The starting design is an antibody Fv modelled against a largely helical face of a bacterial DUF4286 domain-containing protein. Nothing here is measured: all structures and outcomes are computed predictions.

Target: MYIYNVTVNIEKSVHDEWLAWMKETHIPDVMSTGMFVSNRILHVMVEEEAGITYSIQYEVKDMETLKLYHEMYAPKLQAEHTEKFKDKFVAFRTILRVEHNHKPE

Starting design: VH: EVQLVQSGAEVKKPGESLKISCKGSGYKSKFVILAWVRQMPGKGLEWMGMISMFDDTKRYSPSFQGQVTISADKSITTAYLQWSSLKASDTAMYYCARLQFAVDYFTLYWGQGTLVTVSS VL: DIVMTQTPLSSPVTLGQPASISCRSSQSLVTSSGDIRLSWLQQRPGQPPRLLIYKGSNRFSGVPDRFSGSGAGTDFTLKISRVEAEDVGVYYCMQFKDIPFTFGGGTKVEIK

Co-folded model of the target and the binder:
């Protein structure tokens, strides 16, 4: 199991619009591709000089599925985000492998 | 129910242009991928390429890159396969197919096919 | 490109007898999570192809249980436990691990 993680720092001036759009449009669109098991969007609770930082996490079964997502769907979905919020955000992408998942009893 | 209806059979001469169509219906999602598959007379299936119906992004098999044009008109849910100059070797059955991945399943729905005959 | 090789090219079968079709890929079709990126298609005479088996062994909706898929890595098998007249046609394996997706050359099943 892998997590496709997108860390976004979004300018305060567009934060409310961006968060609403992410929840209502962009994340549902990404999930409707059928490539991801689940999603979480997390506010990164740090003190920042500029913007507000979020982690958007998409769970995917394997790297081969993530590769197909990038080949088939990702160009348009990323371009929509970039065009809508041009010069108002910075994004950083990481791929994480789940090494352990422990639940309390 | 997903349905793919292709344009009718074509009889053409070498050098002529042609554009064939595949109209989809019954889609529940805007994220539709359509593929074109060639079957030459008496031969097997060949994957030609695919198009994303939501943004016109195209992926061609290397053998078909530069040989055909795949396009779409999203307003009428229709994909196209186009030749600028047909060759006798383009004589084949052409299928469109809807490809859909999901976490727990894979689905593939086929059109009825369009026979293209190119002869002098 | 992943090359898919099918055997036999033709499989004449007596009604009610089993048929077995083999497919070999030039690369593993198993993903890092163990998912099998292989499907089996049936093309009846004069008809478009249809999906029979997806992800190696899962029957698509409406496919009779006499069809079964097995295999892993690079070697895959489609079995028909008791061939019926409606099973006449050409069977293709298809990989959907890497673009471009590719098909095997086909195996013709016919009644002798």
């Amino acid at each position: 199991m892998y997590i496709y993680n997108v860390t976004v720092n979004i300018e305060k001036s567009v934060h409310d619009e961006w968060l609403a759009w992410m929840k209502e449009t962009h994340i549902p669109d990404v999930m409707s591709t059928g490539m991801f098991v689940s999603n979480r969007i997390l506010h990164v609770m740090v003190e920042e000089e500029a913007g507000i930082t979020y982690s958007i996490q998409y769970e995917v079964k394997d790297m081969e599925t993530l590769k197909l997502y990038h080949e088939m769907y990702a160009p348009k979905l990323q371009a929509e985000h970039t065009e809508k919020f041009k010069d108002k955000f910075v994004a950083f992408r990481t791929i994480l492998r789940v090494e352990h998942n422990h639940k309390p009893e | 129910e997903v349905q793919l209806v292709q344009s009718g059979a074509e009889v053409k001469k070498p050098g002529e242009s042609l554009k064939i169509s595949c109209k989809g219906s019954g889609y529940k999602s805007k994220f539709v991928i359509l593929a074109w598959v060639r079957q030459m007379p008496g031969k097997g299936l060949e994957w030609m390429g695919m198009i994303s119906m939501f943004d016109d992004t195209k992926r061609y098999s290397p053998s078909f890159q530069g040989q055909v044009t795949i396009s779409a008109d999203k307003s009428i849910t229709t994909a196209y396969l186009q030749w600028s100059s047909l060759k006798a070797s383009d004589t084949a059955m052409y299928y469109c197919a809807r490809l859909q991945f999901a976490v727990d399943y894979f689905t593939l729905y086929w059109g009825q096919g369009t026979l293209v005959t190119v002869s002098s | 490109d992943i090359v898919m090789t099918q055997t036999p090219l033709s499989s004449p079968v007596t009604l009610g007898q089993p048929a077995s079709i083999s497919c070999r890929s030039s690369q593993s079709l198993v993903t890092s999570s163990g998912d099998i990126r292989l499907s089996w298609l049936q093309q009846r005479p004069g008809q478009p192809p249809r999906l029979l088996i997806y992800k190696g062994s899962n029957r698509f909706s409406g496919v009779p249980d006499r069809f079964s898929g097995s295999g892993a890595g690079t070697d895959f098998t489609l079995k028909i436990s008791r061939v019926e007249a409606e099973d006449v046609g050409v069977y293709y394996c298809m990989q959907f691990k890497d673009i471009p997706f590719t098909f095997g050359g086909g195996t013709k099943v016919e009644i002798k």

Numbering runs sequentially along each chain. Heavy-chain F31, I33, M50 and F54 cover the target patch around M72, Y73 and L77. The light-chain CDR-L1 loop meets the target's acidic D62 and E64.

## Design 1

Problem: What follows from changing F to L at heavy-chain position 54, T to E at light-chain position 31 and S to W at light-chain position 32?

Solution: Predicted affinity decreases sharply. Originally, F54 rests against target Y73 and K76, while T31 and S32 hydrogen-bond to target D62 and E64. The variant cannot be placed reliably, so charge repulsion from glutamate and crowding by tryptophan are only possibilities.

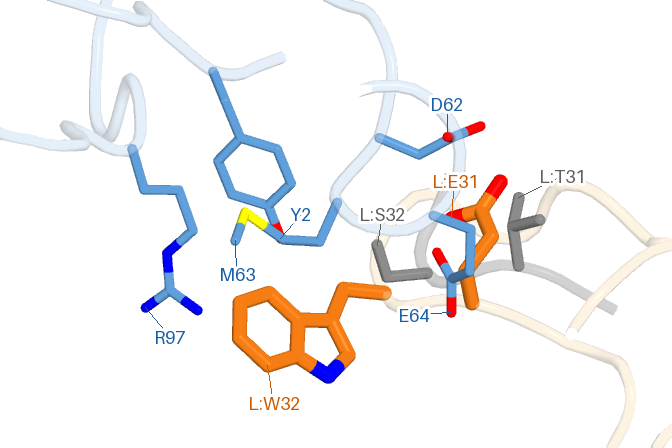
Light-chain T to E at position 31 and S to W at position 32, with old side chains gray, new ones orange and target residues, including D62 and E64, blue. Here and below, any dashes link polar atoms that lie close in one sampled model; a bond that most other predictions lack is treated as absent in the text.

## Design 2

Problem: How does the light chain take S to K at position 32 and R to Y at position 37?

Solution: The design comes out far behind in the prediction. It gives up serine's side-chain hydrogen bond to target E64 and arginine's salt bridge to target D62. Either could matter, but no dependable pose shows what replaces them.

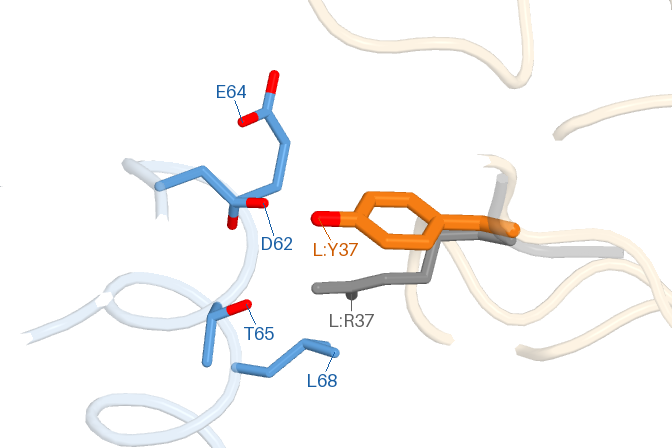
Light-chain R to Y at position 37, overlaid on the parent's pose near target D62, E64, T65 and L68.

## Design 3

Problem: What happens with heavy-chain S to N at position 29 and T to Q at position 57?

Solution: Predicted affinity increases greatly, and this becomes the parent sequence. N29 only grazes target S32, as serine does, while the longer Q57 just reaches target E71 and P75. Elsewhere, heavy-chain F101 and F106 gain packing against target Y73 and L68, and light-chain S32 against target Y2. The faint direct contacts explain little, so the benefit may be indirect.

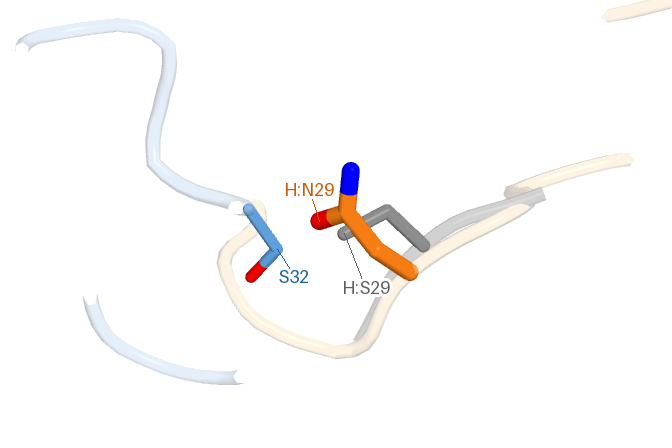
Heavy-chain S to N at position 29, beside target S32.

## Design 4

Problem: The light chain takes T to A at position 31, S to T at position 32 and K to L at position 97. What results?

Solution: The modelled interface improves, and all three changes carry forward. A31 loses a hydrogen bond to target D62 but stays packed there. T32 keeps serine's bonds to target M63 and E64, adding a hydrogen bond to target Y2 and packing on M63. L97, like lysine, lies against target E64. Threonine's extra methyl plausibly tightens the fit, though its effect is not isolated.

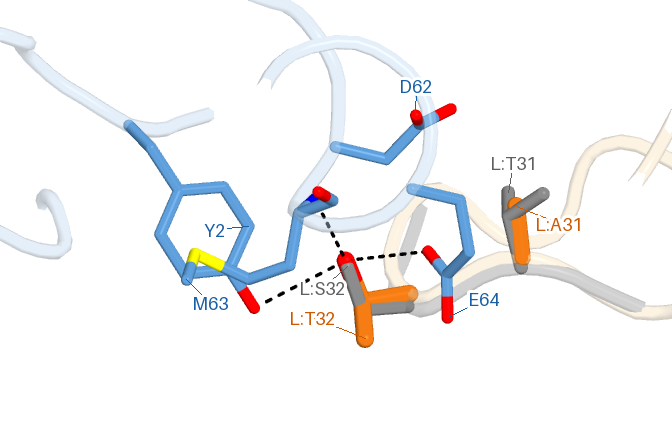
Light-chain T to A at position 31 and S to T at position 32, with target Y2, D62, M63 and E64.

## Design 5

Problem: What if the light chain reverts T to S at position 32 and L to K at position 97?

Solution: This is expected to hurt. S32 loses the packing on target M63 and the side-chain hydrogen bond to target E64, while K97 still touches E64. Since light-chain A31 remains, T32, L97 or both appear to contribute.

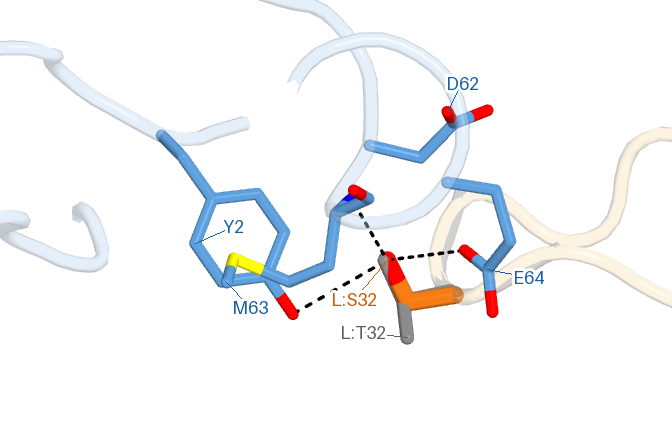
Light-chain T to S at position 32, near target Y2, M63 and E64.

## Design 6

Problem: How do K to H at heavy-chain position 30 and S to K at light-chain position 33 fare?

Solution: The design is expected to be a much weaker binder. H30 loses lysine's salt bridges to target D29 and E80. K33 only brushes target K61 and D62, where serine packs closely and hydrogen-bonds to D62. A nearby acid apparently does not guarantee lysine a partner.

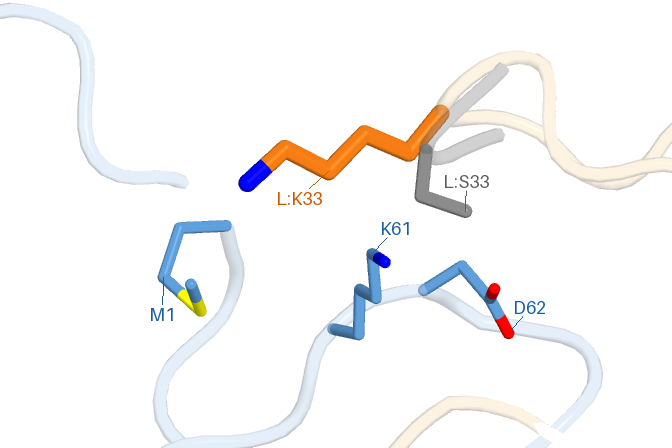
Light-chain S to K at position 33, with target M1, K61 and D62.

## Design 7

Problem: What comes of F to T at heavy-chain position 101 with I to R at light-chain position 99?

Solution: Predicted affinity decreases. In CDR-H3, F101 spans target M35, M72 and Y73. The smaller threonine keeps M35 and bonds to the backbone of target T33, but loses the other two. R99 adds a salt bridge to target E71, which may not repay the lost aromatic packing.

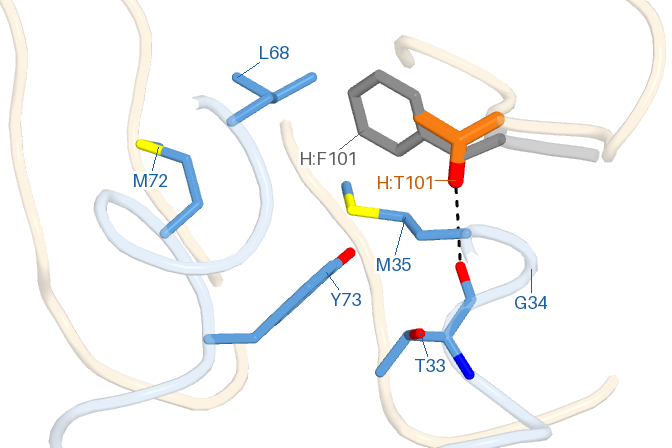
Heavy-chain F to T at position 101, among target T33, M35, M72 and Y73.

## Design 8

Problem: What is the effect of light-chain T to K at position 32 and K to V at position 55?

Solution: The modelled interface deteriorates markedly. Of threonine's contacts, K32 retains only the hydrogen bond from its own backbone to target E64. V55 removes a like charge near target K61 but makes no lasting contact. The loss at position 32 probably outweighs any electrostatic relief.

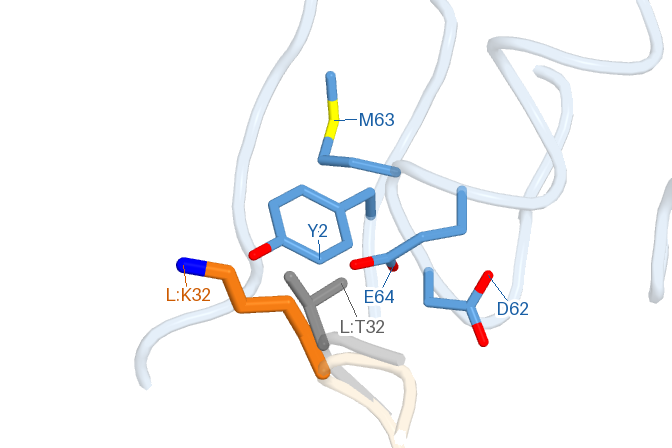
Light-chain T to K at position 32, near target Y2, M63 and E64.

## Design 9

Problem: Where do heavy-chain D to Q at position 55 and V to P at position 103 lead?

Solution: The design comes out ahead in the prediction and becomes the parent sequence. In CDR-H2, the longer, neutral Q55 keeps contact with target K76 and also reaches Y73. P103 gives up valine's packing on target V37 and K61, merely skimming G34. Heavy-chain F31 gains contacts with target S32, T33 and Y73, suggesting that the loops settle differently. Neither change can be credited alone.

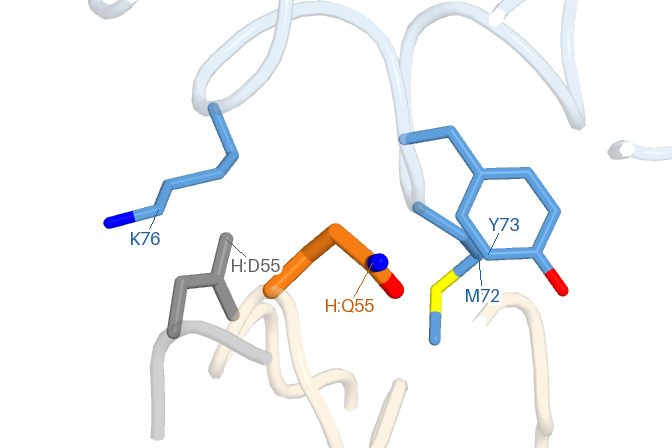
Heavy-chain D to Q at position 55, beside target M72, Y73 and K76.

## Design 10

Problem: What do light-chain T to N at position 32 and S to R at position 33 do?

Solution: Predicted affinity decreases steeply. N32 still touches target Y2 but loses the hydrogen bonds to M63 and E64. R33 leaves target K61 and D62 for the backbone of target V98, close to the positive target R97. Both side chains may be too long for the original fit.

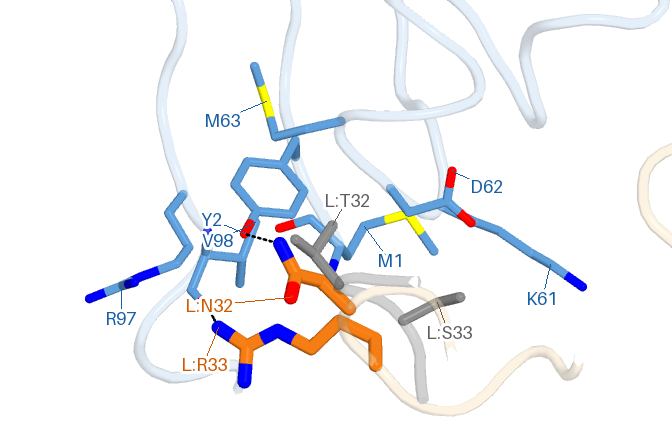
Light-chain T to N at position 32 and S to R at position 33, with target Y2, D62, R97 and V98.

## Design 11

Problem: How does R to K at heavy-chain position 59 combine with S to D at light-chain position 33?

Solution: A weaker binder is expected. K59 keeps the salt bridge to target E71, without arginine's packing or bond to its backbone. D33 stays against target D62 but trades a hydrogen bond for a like charge. Both plausibly cost something.

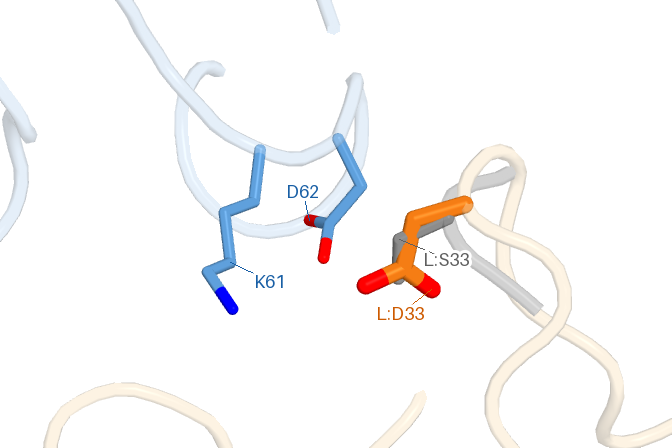
Light-chain S to D at position 33, beside target K61 and D62.

## Design 12

Problem: What about light-chain A to V at position 31 and T to S at position 32?

Solution: The pair falls far behind in the prediction. V31 touches target D62 and E64 as alanine does, and S32 keeps its hydrogen bonds but loses packing on target M63. Farther away, heavy-chain S52 loses its hold on target M72. The modest local differences do not fully explain so large a drop.

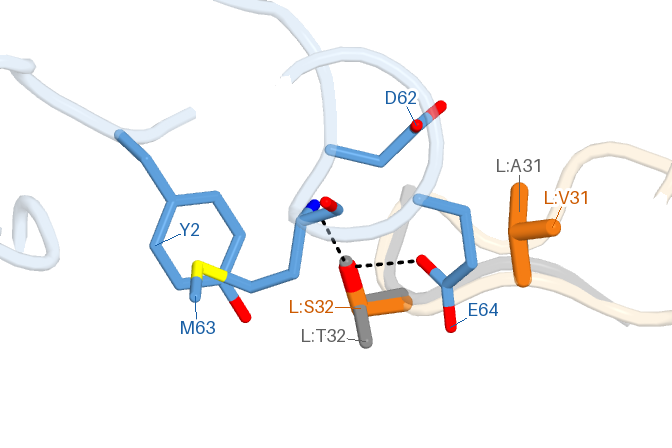
Light-chain A to V at position 31 and T to S at position 32, with target Y2, D62, M63 and E64.

## Design 13

Problem: What follows from P to Q at heavy-chain position 103 and T to Y at light-chain position 32?

Solution: The changes are expected to hurt considerably. Q103 gains a backbone hydrogen bond with target G34. Y32 still meets target Y2, but loses target M63 and the side-chain bond to E64. Its ring probably carries the hydroxyl too far out to replace threonine's.

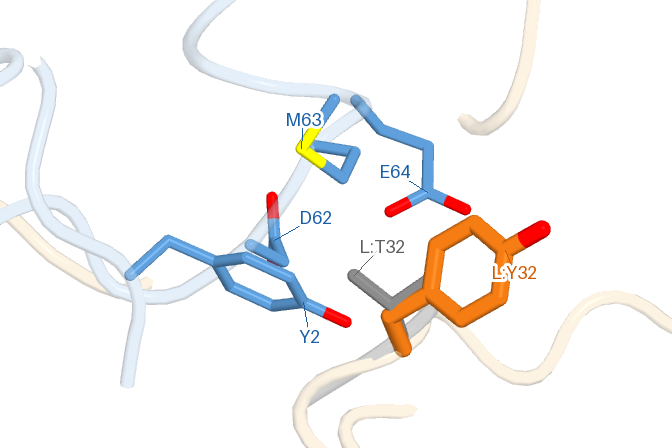
Light-chain T to Y at position 32, near target Y2, M63 and E64.

## Design 14

Problem: Heavy-chain K to L at position 30 joins light-chain D to G at position 35 and L to Y at position 97. What happens?

Solution: The modelled interface deteriorates. L30 and G35 forfeit salt bridges to target D29 and K61, respectively. Y97 adds a hydrogen bond to target E64, and glycine removes a like charge near target D62, but these gains seem insufficient.

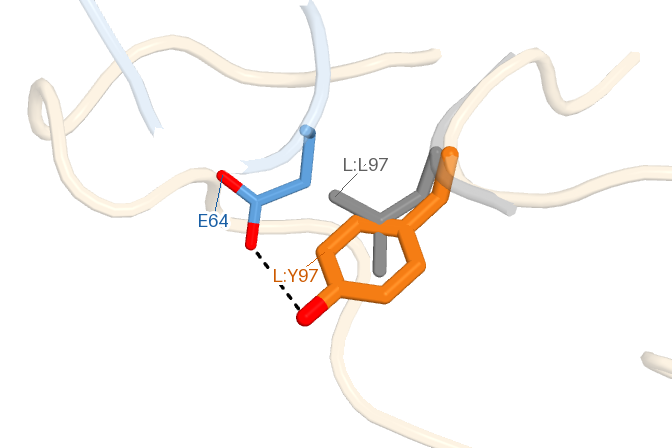
Light-chain L to Y at position 97, beside target E64.

## Design 15

Problem: How do F to Q at heavy-chain position 31 and T to Y at light-chain position 32 compare with the parent sequence?

Solution: A far weaker binder is expected. Q31 still touches target S32, T33 and Y73, but loses phenylalanine's reach to D29 and L77. Y32 retains only its packing on target Y2. Both sites lose contacts, and their shares cannot be separated.

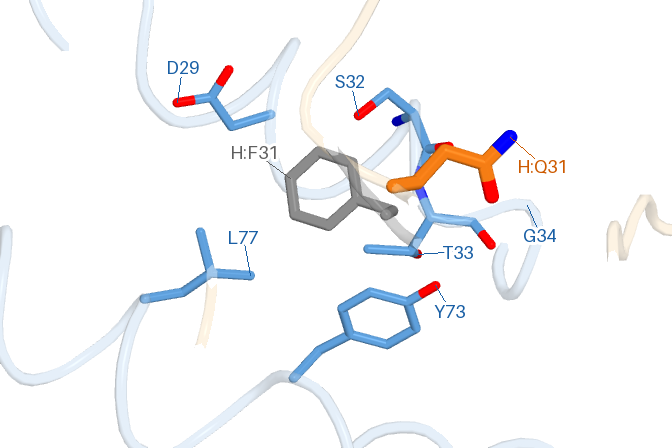
Heavy-chain F to Q at position 31, among target D29, S32, T33, Y73 and L77.

## Design 16

Problem: What results from heavy-chain I to L at position 33, S to P at position 52 and Q to L at position 55?

Solution: Predicted affinity decreases greatly. All three keep their packing partners among target M72, Y73 and K76, but proline cannot supply serine's hydrogen bond to the M72 backbone. Heavy-chain R59 also loses its salt bridge to target E71, perhaps because CDR-H2 shifts.

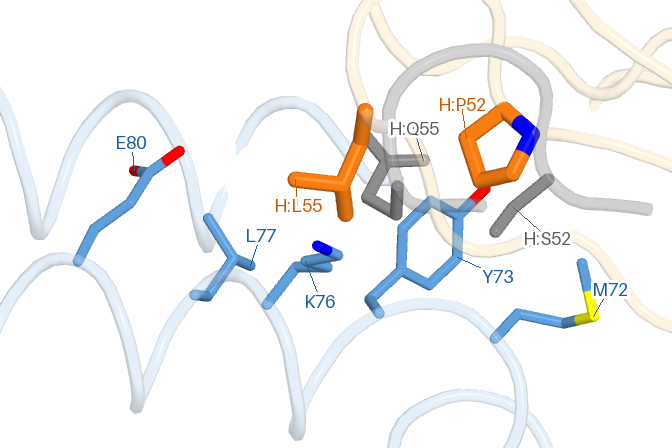
Heavy-chain S to P at position 52 and Q to L at position 55, with target M72, Y73 and K76.

## What the predictions favor

Design 9 is the best overall, far ahead of the start in the prediction. It carries heavy-chain N29, Q55, Q57 and P103, with light-chain A31, T32 and L97.

Final design: VH: EVQLVQSGAEVKKPGESLKISCKGSGYKNKFVILAWVRQMPGKGLEWMGMISMFQDQKRYSPSFQGQVTISADKSITTAYLQWSSLKASDTAMYYCARLQFAPDYFTLYWGQGTLVTVSS VL: DIVMTQTPLSSPVTLGQPASISCRSSQSLVATSGDIRLSWLQQRPGQPPRLLIYKGSNRFSGVPDRFSGSGAGTDFTLKISRVEAEDVGVYYCMQFLDIPFTFGGGTKVEIK

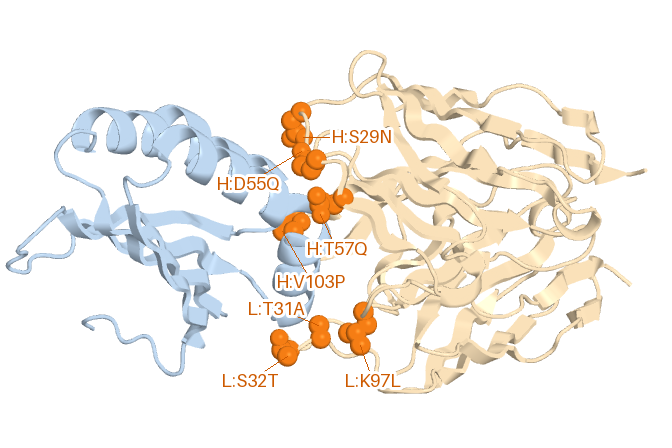
The final complex, with the target pale blue, the binder pale orange and side chains that differ from the start as orange spheres.

Because the changes come in groups, preferences at single positions are inferences. On the light chain, the predictions favor small residues against target K61 to E64: alanine at 31, threonine at 32 for its hydroxyl and methyl, and serine at 33. Light-chain D35 and R37 add salt bridges alongside.

On the heavy chain, they favor aromatic packing from F31, near target Y73 and L77, and from F101, near target M35. Polar residues complete the fit: K30 pairs with target D29, R59 with target E71, S52 bonds to the backbone of target M72, and Q55 lies along target Y73 and K76.

The predictions disfavor bulky or charged residues at light-chain positions 32 and 33, replacing those heavy-chain rings with polar side chains, and trading established hydrogen bonds or salt bridges for hydrophobic residues.